# Mutating an antibody against a rust-fungus RNase H-like protein

The starting design is an antibody Fv that reaches a largely helical surface with all three heavy-chain CDR loops, helped by light-chain CDR-L1 and CDR-L3. Its target is a reverse transcriptase RNase H-like domain-containing protein from Austropuccinia psidii MF-1, possibly just one domain of it. Every structure and binding verdict here is computed rather than measured.

Target sequence: MKKIKYSLTNAPLLLIPDWKLPFKLYIDACDEGLGAALHQVQIVTEKPYEGPICFISRQIKPTGARYGASQMECLCLFWALEKLHYYLDGSMFEVITDFNALKSLLNMNTPNRQMLRWLISIQEYRGNMIIVHKAENIHKNSDGLSR

Starting design: VH: QVQLPESGPRLVKPSETLSLTCSVSGESINSFFNYWTWIRQHPGKGLEWIGNIRARRTANYSPSLKTRLTISIDTSKNQFYLRLNSATAADTAVYYCARKGFVMDEDGNDDYVINVWGQGTTVTVSS VL: DIVMTQSPLSLPVTPGEPASISCRSSQSLVDSDGIILLDWYLQKPGQSPQLLIYLGSNRFSGVPDRFSGSGSGTYFTLKISRVEAEDVGVYYCMQRDDYTATFGQGTKVEIK

Predicted complex (target, then binder):
């Protein structure tokens, strides 16, 4: 939530989506709510530029008892996909998350009912969606320095 | 605003097929986050769930109607349909289309619920 | 099949007084996570049904706080703490899972 709020406060103008290019979906779940940012890398003034397309957030009162951290991250992904369906349906995209086990969570054999309801819808995107941990995204910049 | 007007013949003869259309406005029916639902209400009686369909998936049907029932979706027209074969007088009812959609409150309580209803259309099965 | 039984089927009320409607299921409606798979609807005269309560006790957006749901297992109650004239109509409980749903018979609430 905090990182996404900061982005909205200080961000420049939003990019217009280029429907031929893949998206990046940043998700972040915390005790205070859910947040997501949709980005794209476009060529701007002959250079690659990653910028925001839109931001969404939802406040959730901290009750602590309903969902653990893994369920909250899965709910965040489900919620973001539902809210951003217009952009993401039929598009290729990466999901950028700081929850390291999200990929294996999405493949679990015996999800409870709540997880299963989210996973059924998330699975409609599995052919178009790649889960990326933030640490891998940071190393990506290091690899790109030789361009 | 999502709206779900129902349309179709008001009178159906016994043994013929009852066919209804729900025209979805204010939202794309191709959103597979929603279950597009048919419910009917018999004269002087209560509500009966008929079935639903999700985009890109097969329909779910009430067990009592399954052998006569087809629910289908046309994403290009933003419509979904009810077909009930071999109609009888027992099929006389007000038919509603509805949306079972995802909701979440401020405390994070979330689920799919039937949260949008059409106005209903009366179908009479009579000779 | 799950059978849903409402009581009473007809409930004459005096405005300003409380009202209570019960709903009983043939099977537990509590899932493996403790979630109650029961919703309440109101159909006012001449209108389509509208959602009041979901998951046993959660008021849907815009529903006045005089409406409350409670219960667990196989027995559930909808209460109106102080009935108003616009609360007349037929109240339905509904059980559901991922694939099907079943309504109760309805409780007609009307002014005495």

Numbering is sequential along each chain. Heavy-chain F33, F102 and Y112 gather around target F78, while acidic CDR-H3 residues meet target K61, R66, R113 and R117. Arginines in CDR-H2 pair with target D89 and E124. Each mutant is compared with the parent sequence, meaning the best design so far.

## Heavy-chain E106D and D110T

Does E106D with D110T improve predicted binding over the parent sequence? No, it declines.

In CDR-H3, D106 still holds target K61 by the backbone, but its salt bridge moves to target R58. Neutral T110 keeps hydrogen bonds to target Q114 and W118 while losing the links to R66 and Y67. Removing a negative charge from such basic surroundings may contribute.

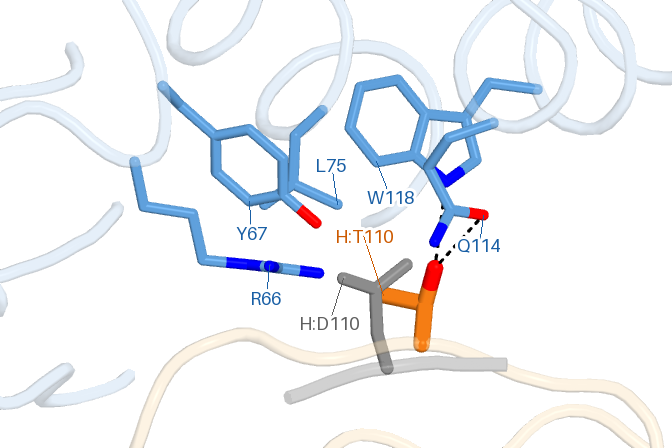
Heavy-chain D110T beside target R66, Y67, Q114 and W118, with the old side chain gray, the new one orange and target residues blue. Only one of the repeated predictions is pictured each time, with dashes for its possible hydrogen bonds; some don't hold up in repeat predictions, and the text doesn't count them.

## Heavy-chain F33D and light-chain D33G

What do F33D and D33G do to predicted binding? They impair it severely.

The mutant has no reliable placement on the target. In the parent, the CDR-H1 ring of F33 nestles among target F78, L81, E82, H85, S121 and Y125, a mostly uncharged patch that probably suits aspartate poorly. Glycine also removes the CDR-L1 side chain that hydrogen-bonds to target N112.

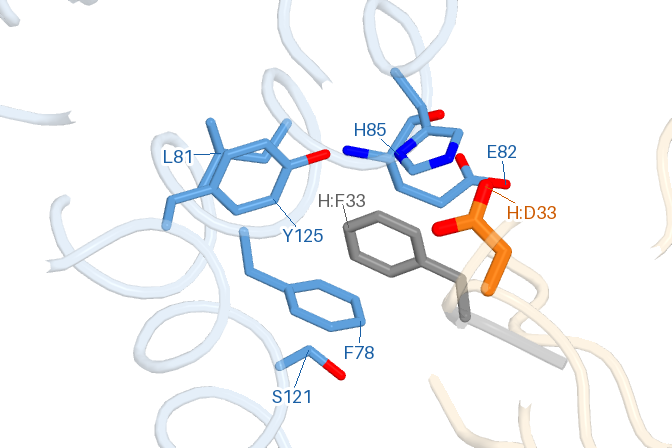
Heavy-chain F33D, overlaid on the parent's pose, among target F78, L81, H85 and Y125.

## Heavy-chain F102Y and D111E

Do F102Y and D111E raise predicted binding? They don't; they lower it.

Y102 still lies against target F78 and adds a hydrogen bond to W118. E111 keeps the salt bridge to target R117 but not to R113. Neighboring heavy-chain D110 loses its bonds to target R66, Y67 and W118, so these conservative swaps seem to unsettle CDR-H3.

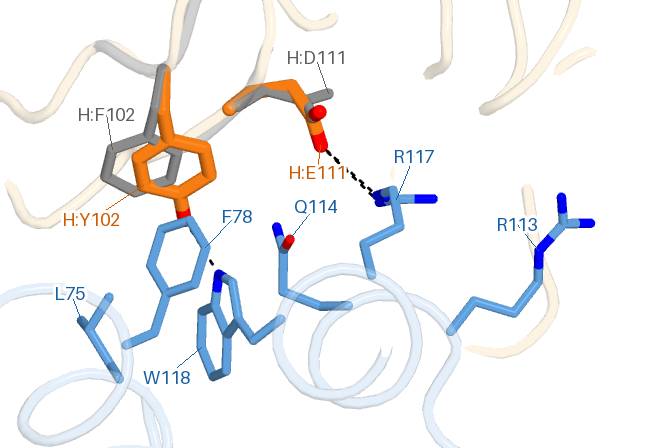
Heavy-chain F102Y and D111E near target F78, R113, R117 and W118.

## Heavy-chain R56Y and E106Q

Is it true that R56Y with E106Q changes predicted binding very little? False; it deteriorates sharply.

No dependable complex emerges. Both mutations neutralize a paired charge: R56 in CDR-H2 meets target D89, and E106 meets target K61. Either loss could be responsible.

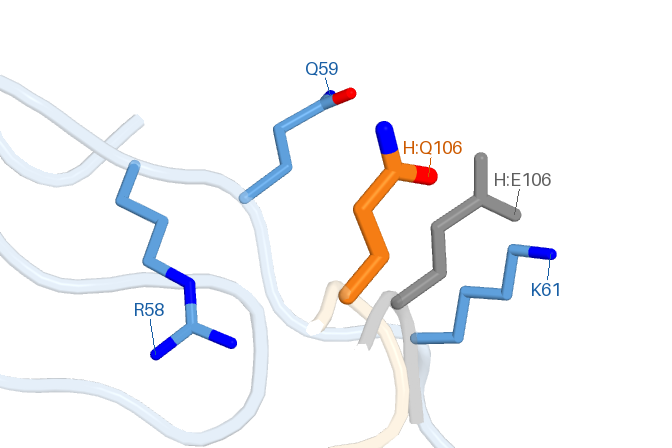
Heavy-chain E106Q near target R58, Q59 and K61.

## Heavy-chain F33L and N109D

Compared with the parent sequence, is F33L with N109D predicted to bind better? No, far worse.

The antibody's position becomes uncertain. Leucine is hydrophobic but may not fill the space that the ring occupies between target F78 and Y125. N109 in CDR-H3 hydrogen-bonds to target R66, so aspartate looks reasonable there, but its own effect cannot be separated.

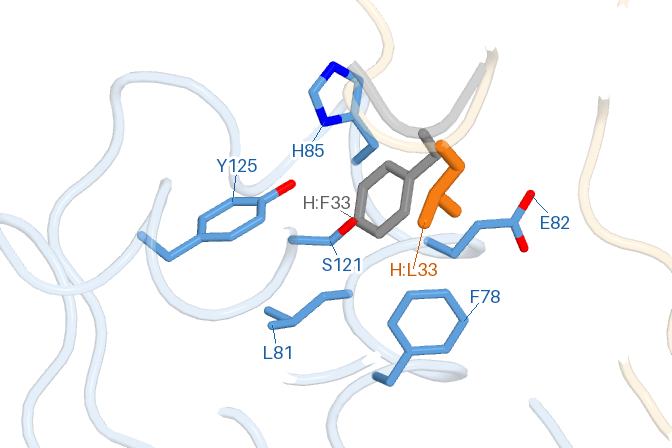
Heavy-chain F33L, overlaid on the parent's pose, near target F78, L81 and Y125.

## Heavy-chain F33T and G108S

Briefly, how do F33T and G108S affect modelled binding? They weaken it greatly.

This mutant also lacks a trustworthy pose. Small, polar threonine probably leaves much of the F33 patch uncovered. G108 only grazes target I60, R66 and Y67, although serine could restrict the shape of CDR-H3.

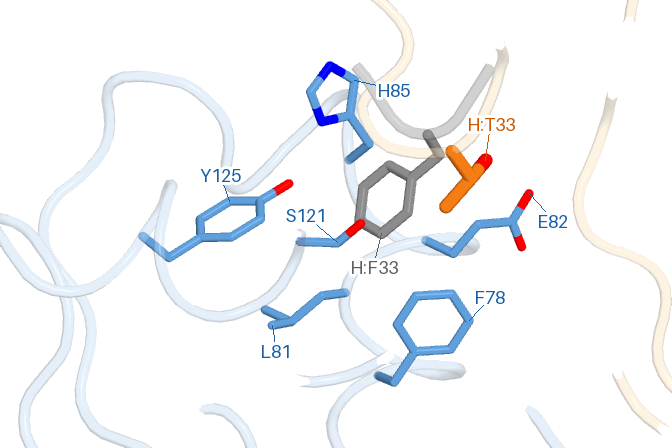
Heavy-chain F33T, superimposed on the parent's pose, facing target F78, L81, H85 and Y125.

## Heavy-chain M104Y and D107S

Is M104Y with D107S expected to raise binding? It is, and this mutant becomes the parent sequence.

M104 in CDR-H3 rests on target L34, R58 and W79. Tyrosine gives up L34 and a backbone bond to R58, but reaches target K83 and hydrogen-bonds to E82. A ring with a polar tip plausibly suits this mix of aromatic and charged neighbors. Position 107 remains peripheral, while heavy-chain D110 switches its salt bridge from target R66 to R58.

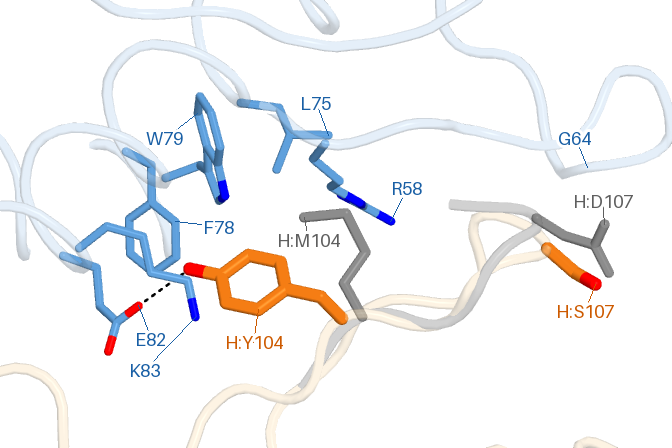
Heavy-chain M104Y and D107S with target R58, G64, W79, E82 and K83.

## Heavy-chain R56I and Y104V

True or false: do R56I and Y104V leave predicted binding nearly unchanged? False; it falls steeply.

No convincing docking is found. Isoleucine cannot form the salt bridge to target D89. Valine has neither tyrosine's reach across target W79 and K83 nor its hydroxyl for E82, so both mutations are suspect.

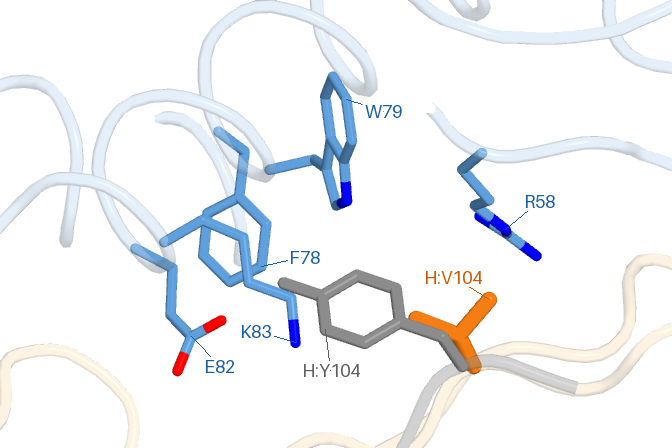
Heavy-chain Y104V, overlaid on the parent's pose, near target R58, W79, E82 and K83.

## Heavy-chain S31N and D105G

Does S31N with D105G improve on the parent sequence? Yes, predicted binding improves, and both mutations are kept.

In CDR-H1, S31 merely brushes target H85, whereas the longer asparagine leans on it and forms a hydrogen bond. Position 105 binds target R58 through its backbone, which glycine preserves. Heavy-chain G108 and D110 gain hydrogen bonds to target Y67, perhaps because the loop can settle differently.

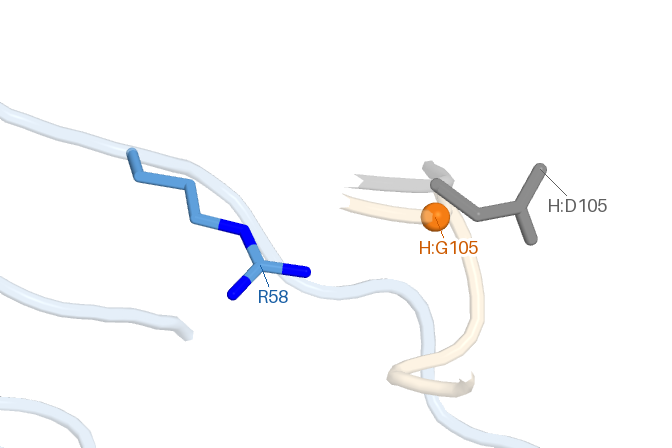
Heavy-chain D105G beside target R58.

## Heavy-chain N31S and Y104L

What is the predicted effect of N31S and Y104L on binding? They impair it.

Returning to serine forfeits the hydrogen bond to target H85. L104 sits against target R58 and I60, abandoning W79, E82 and K83, and heavy-chain D110 trades target R58 for R117. The result fits a role for N31, Y104 or both.

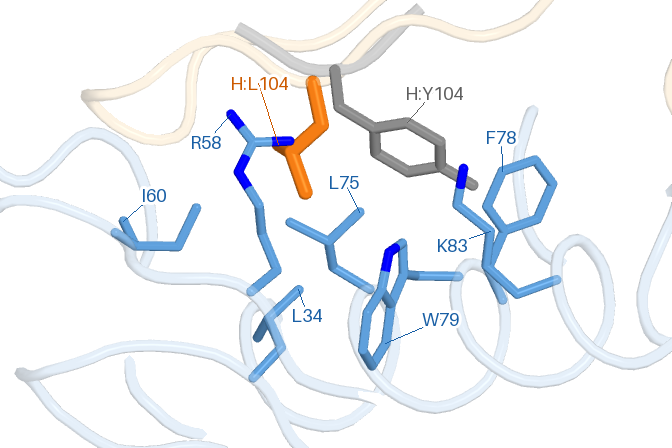
Heavy-chain Y104L near target R58, I60, W79 and K83.

## Heavy-chain F33Y and G108E

Do F33Y and G108E raise modelled binding? They don't; it drops.

Y33 hydrogen-bonds to the backbone of target E82 but no longer lies against L81 and Y125. E108 makes new hydrogen bonds along the target loop at T63, G64, R66 and Y67, while heavy-chain D110 loses its bond to Y67. The added polar contacts may not repay the lost hydrophobic fit.

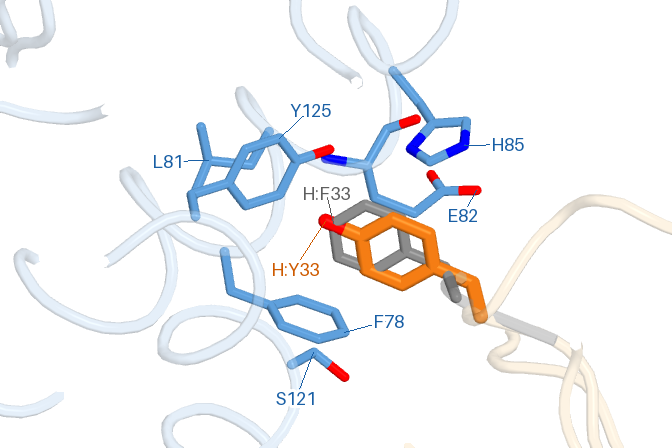
Heavy-chain F33Y among target F78, L81, E82, H85 and Y125.

## Heavy-chain F32L and D110L

Is it true that F32L with D110L makes little difference to predicted binding? False; it deteriorates badly.

The mutant cannot be placed with confidence. In the parent, F32 in CDR-H1 rests on target S121 and E124, and D110 binds target R58 and Y67. Leucine can supply neither D110's salt bridge nor its hydrogen bond, a plausible cause, though F32L may contribute.

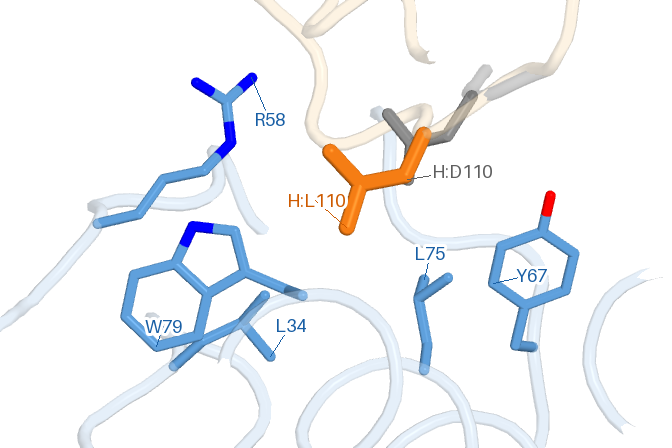
Heavy-chain D110L near target R58, Y67 and L75.

## Heavy-chain F32P and light-chain D31E

Against the parent sequence, does F32P with D31E bind better in the prediction? Yes, and it becomes the new parent.

P32 leaves target S121 and E124 to sit against H85 and D89. Heavy-chain R54 gains a salt bridge to target E124, and heavy-chain R57 gains one to D89. In CDR-L1, D31 only skims target R113, but the longer glutamate forms a salt bridge with it. Better charge pairing could explain the gain, though neither mutation is tested alone.

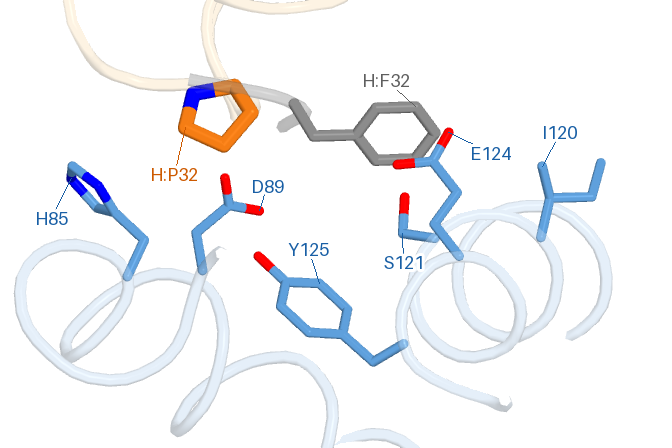
Heavy-chain F32P with target H85, D89, S121 and E124.

## Heavy-chain S107A and light-chain D98E

In short, what do S107A and D98E do to predicted binding? Essentially nothing, so the parent stays.

A107 touches target T63 just as serine does. In CDR-L3, E98 exchanges the salt bridge to target R113 for contact with I120. New hydrogen bonds from heavy-chain G108 to target Y67 and from light-chain D33 to target N112 may compensate.

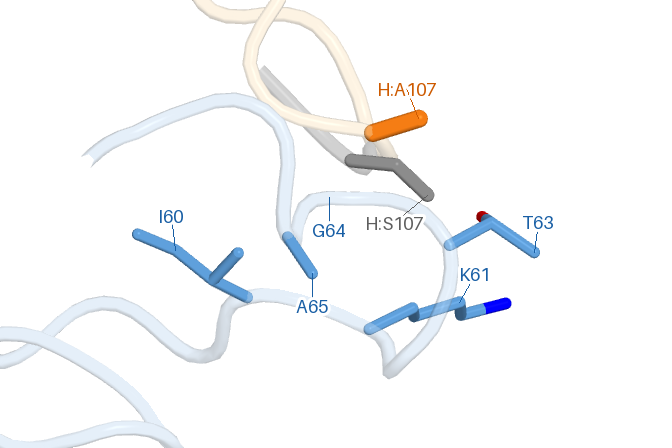
Heavy-chain S107A near target K61, T63 and G64.

## Heavy-chain G108F and D110T

Are G108F and D110T expected to raise binding? They aren't; they lower it.

Where glycine makes little contact, F108 spreads over target I60, R66, Y67 and M72. T110, however, loses the salt bridge to target R58 and the hydrogen bonds to Y67, hardly engaging anything. The extra hydrophobic contact apparently fails to make up for this.

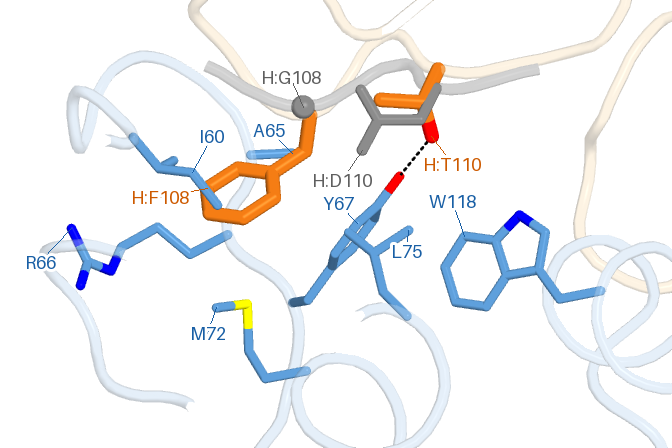
Heavy-chain G108F and D110T near target I60, R66, Y67 and M72.

## Heavy-chain E106D and D110T in the updated parent

True or false: does E106D with D110T barely alter this parent's predicted binding? False; it deteriorates greatly.

The shorter D106 still touches target K61 but loses both the salt bridge and the backbone bond. T110 hydrogen-bonds to target Y67 and Q114 but lets go of R58. Heavy-chain P32 and R57 also part from target D89. Unlike in the starting design, D106 finds no replacement charge partner, which may explain the larger setback.

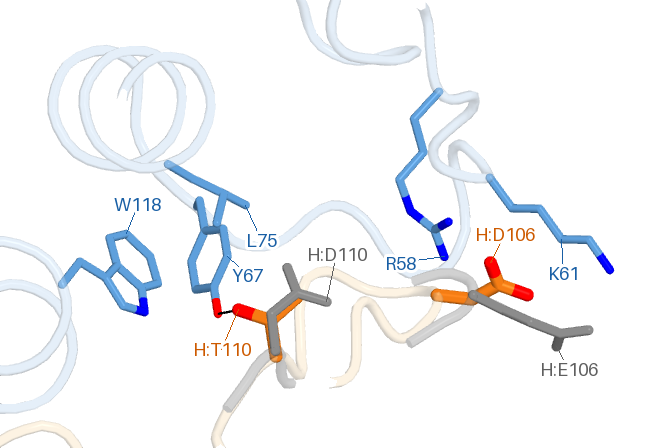
Heavy-chain D110T and E106D with target R58, K61 and Y67.

## Heavy-chain F102T and G108F

Does F102T with G108F improve predicted binding over the parent sequence? No, it declines sharply.

No credible pose results. F102 lies against target F78 and W118, aromatic surfaces that threonine probably cannot cover. F108 is accommodated when paired with D110T, which casts suspicion on F102T without proving it responsible.

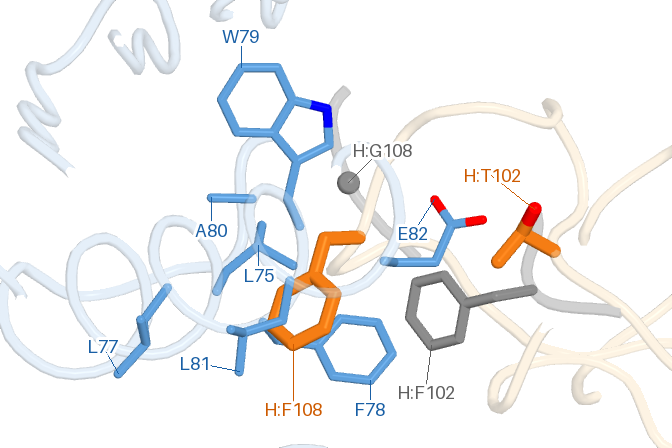
Heavy-chain F102T and G108F, overlaid on the parent's pose, with target L75, F78 and W79.

## What this target wants from a binder

The best design carries heavy-chain S31N, F32P, M104Y, D105G and D107S, plus light-chain D31E. It has a confidently modelled interface and is predicted to bind far better than the start.

Final design: VH: QVQLPESGPRLVKPSETLSLTCSVSGESINNPFNYWTWIRQHPGKGLEWIGNIRARRTANYSPSLKTRLTISIDTSKNQFYLRLNSATAADTAVYYCARKGFVYGESGNDDYVINVWGQGTTVTVSS VL: DIVMTQSPLSLPVTPGEPASISCRSSQSLVESDGIILLDWYLQKPGQSPQLLIYLGSNRFSGVPDRFSGSGSGTYFTLKISRVEAEDVGVYYCMQRDDYTATFGQGTKVEIK

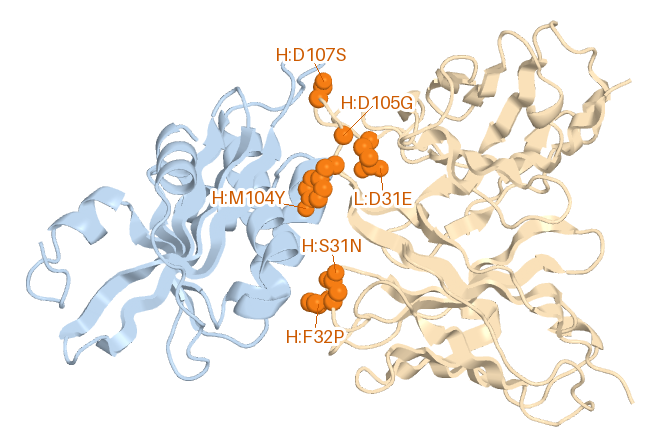
The final complex, with the target pale blue, the binder pale orange and the side chains that differ from the start as orange spheres.

Because mutations come in pairs, each position's role is an inference. The predictions favor aromatic rings against the target's helices: heavy-chain F33 on target F78, L81 and Y125, heavy-chain F102 on target F78 and W118, and heavy-chain Y104 across target W79, with its hydroxyl on E82.

Around these rings, they favor matched charges. Heavy-chain E106, D110 and D111 meet target K61, R58 and R117, respectively, and light-chain E31 meets target R113. Heavy-chain R54, R56 and R57 cover target D89 and E124. Heavy-chain N31 and P32 suit the area around target H85, while small residues suffice at heavy-chain 105, 107 and 108.

The predictions argue against shrinking the three rings, adding a hydroxyl to either of their phenylalanines, neutralizing heavy-chain R56 or D110, and shortening or neutralizing heavy-chain E106. Extra contacts from a larger residue at heavy-chain 108 bring no net predicted gain when an established anchor is changed along with it.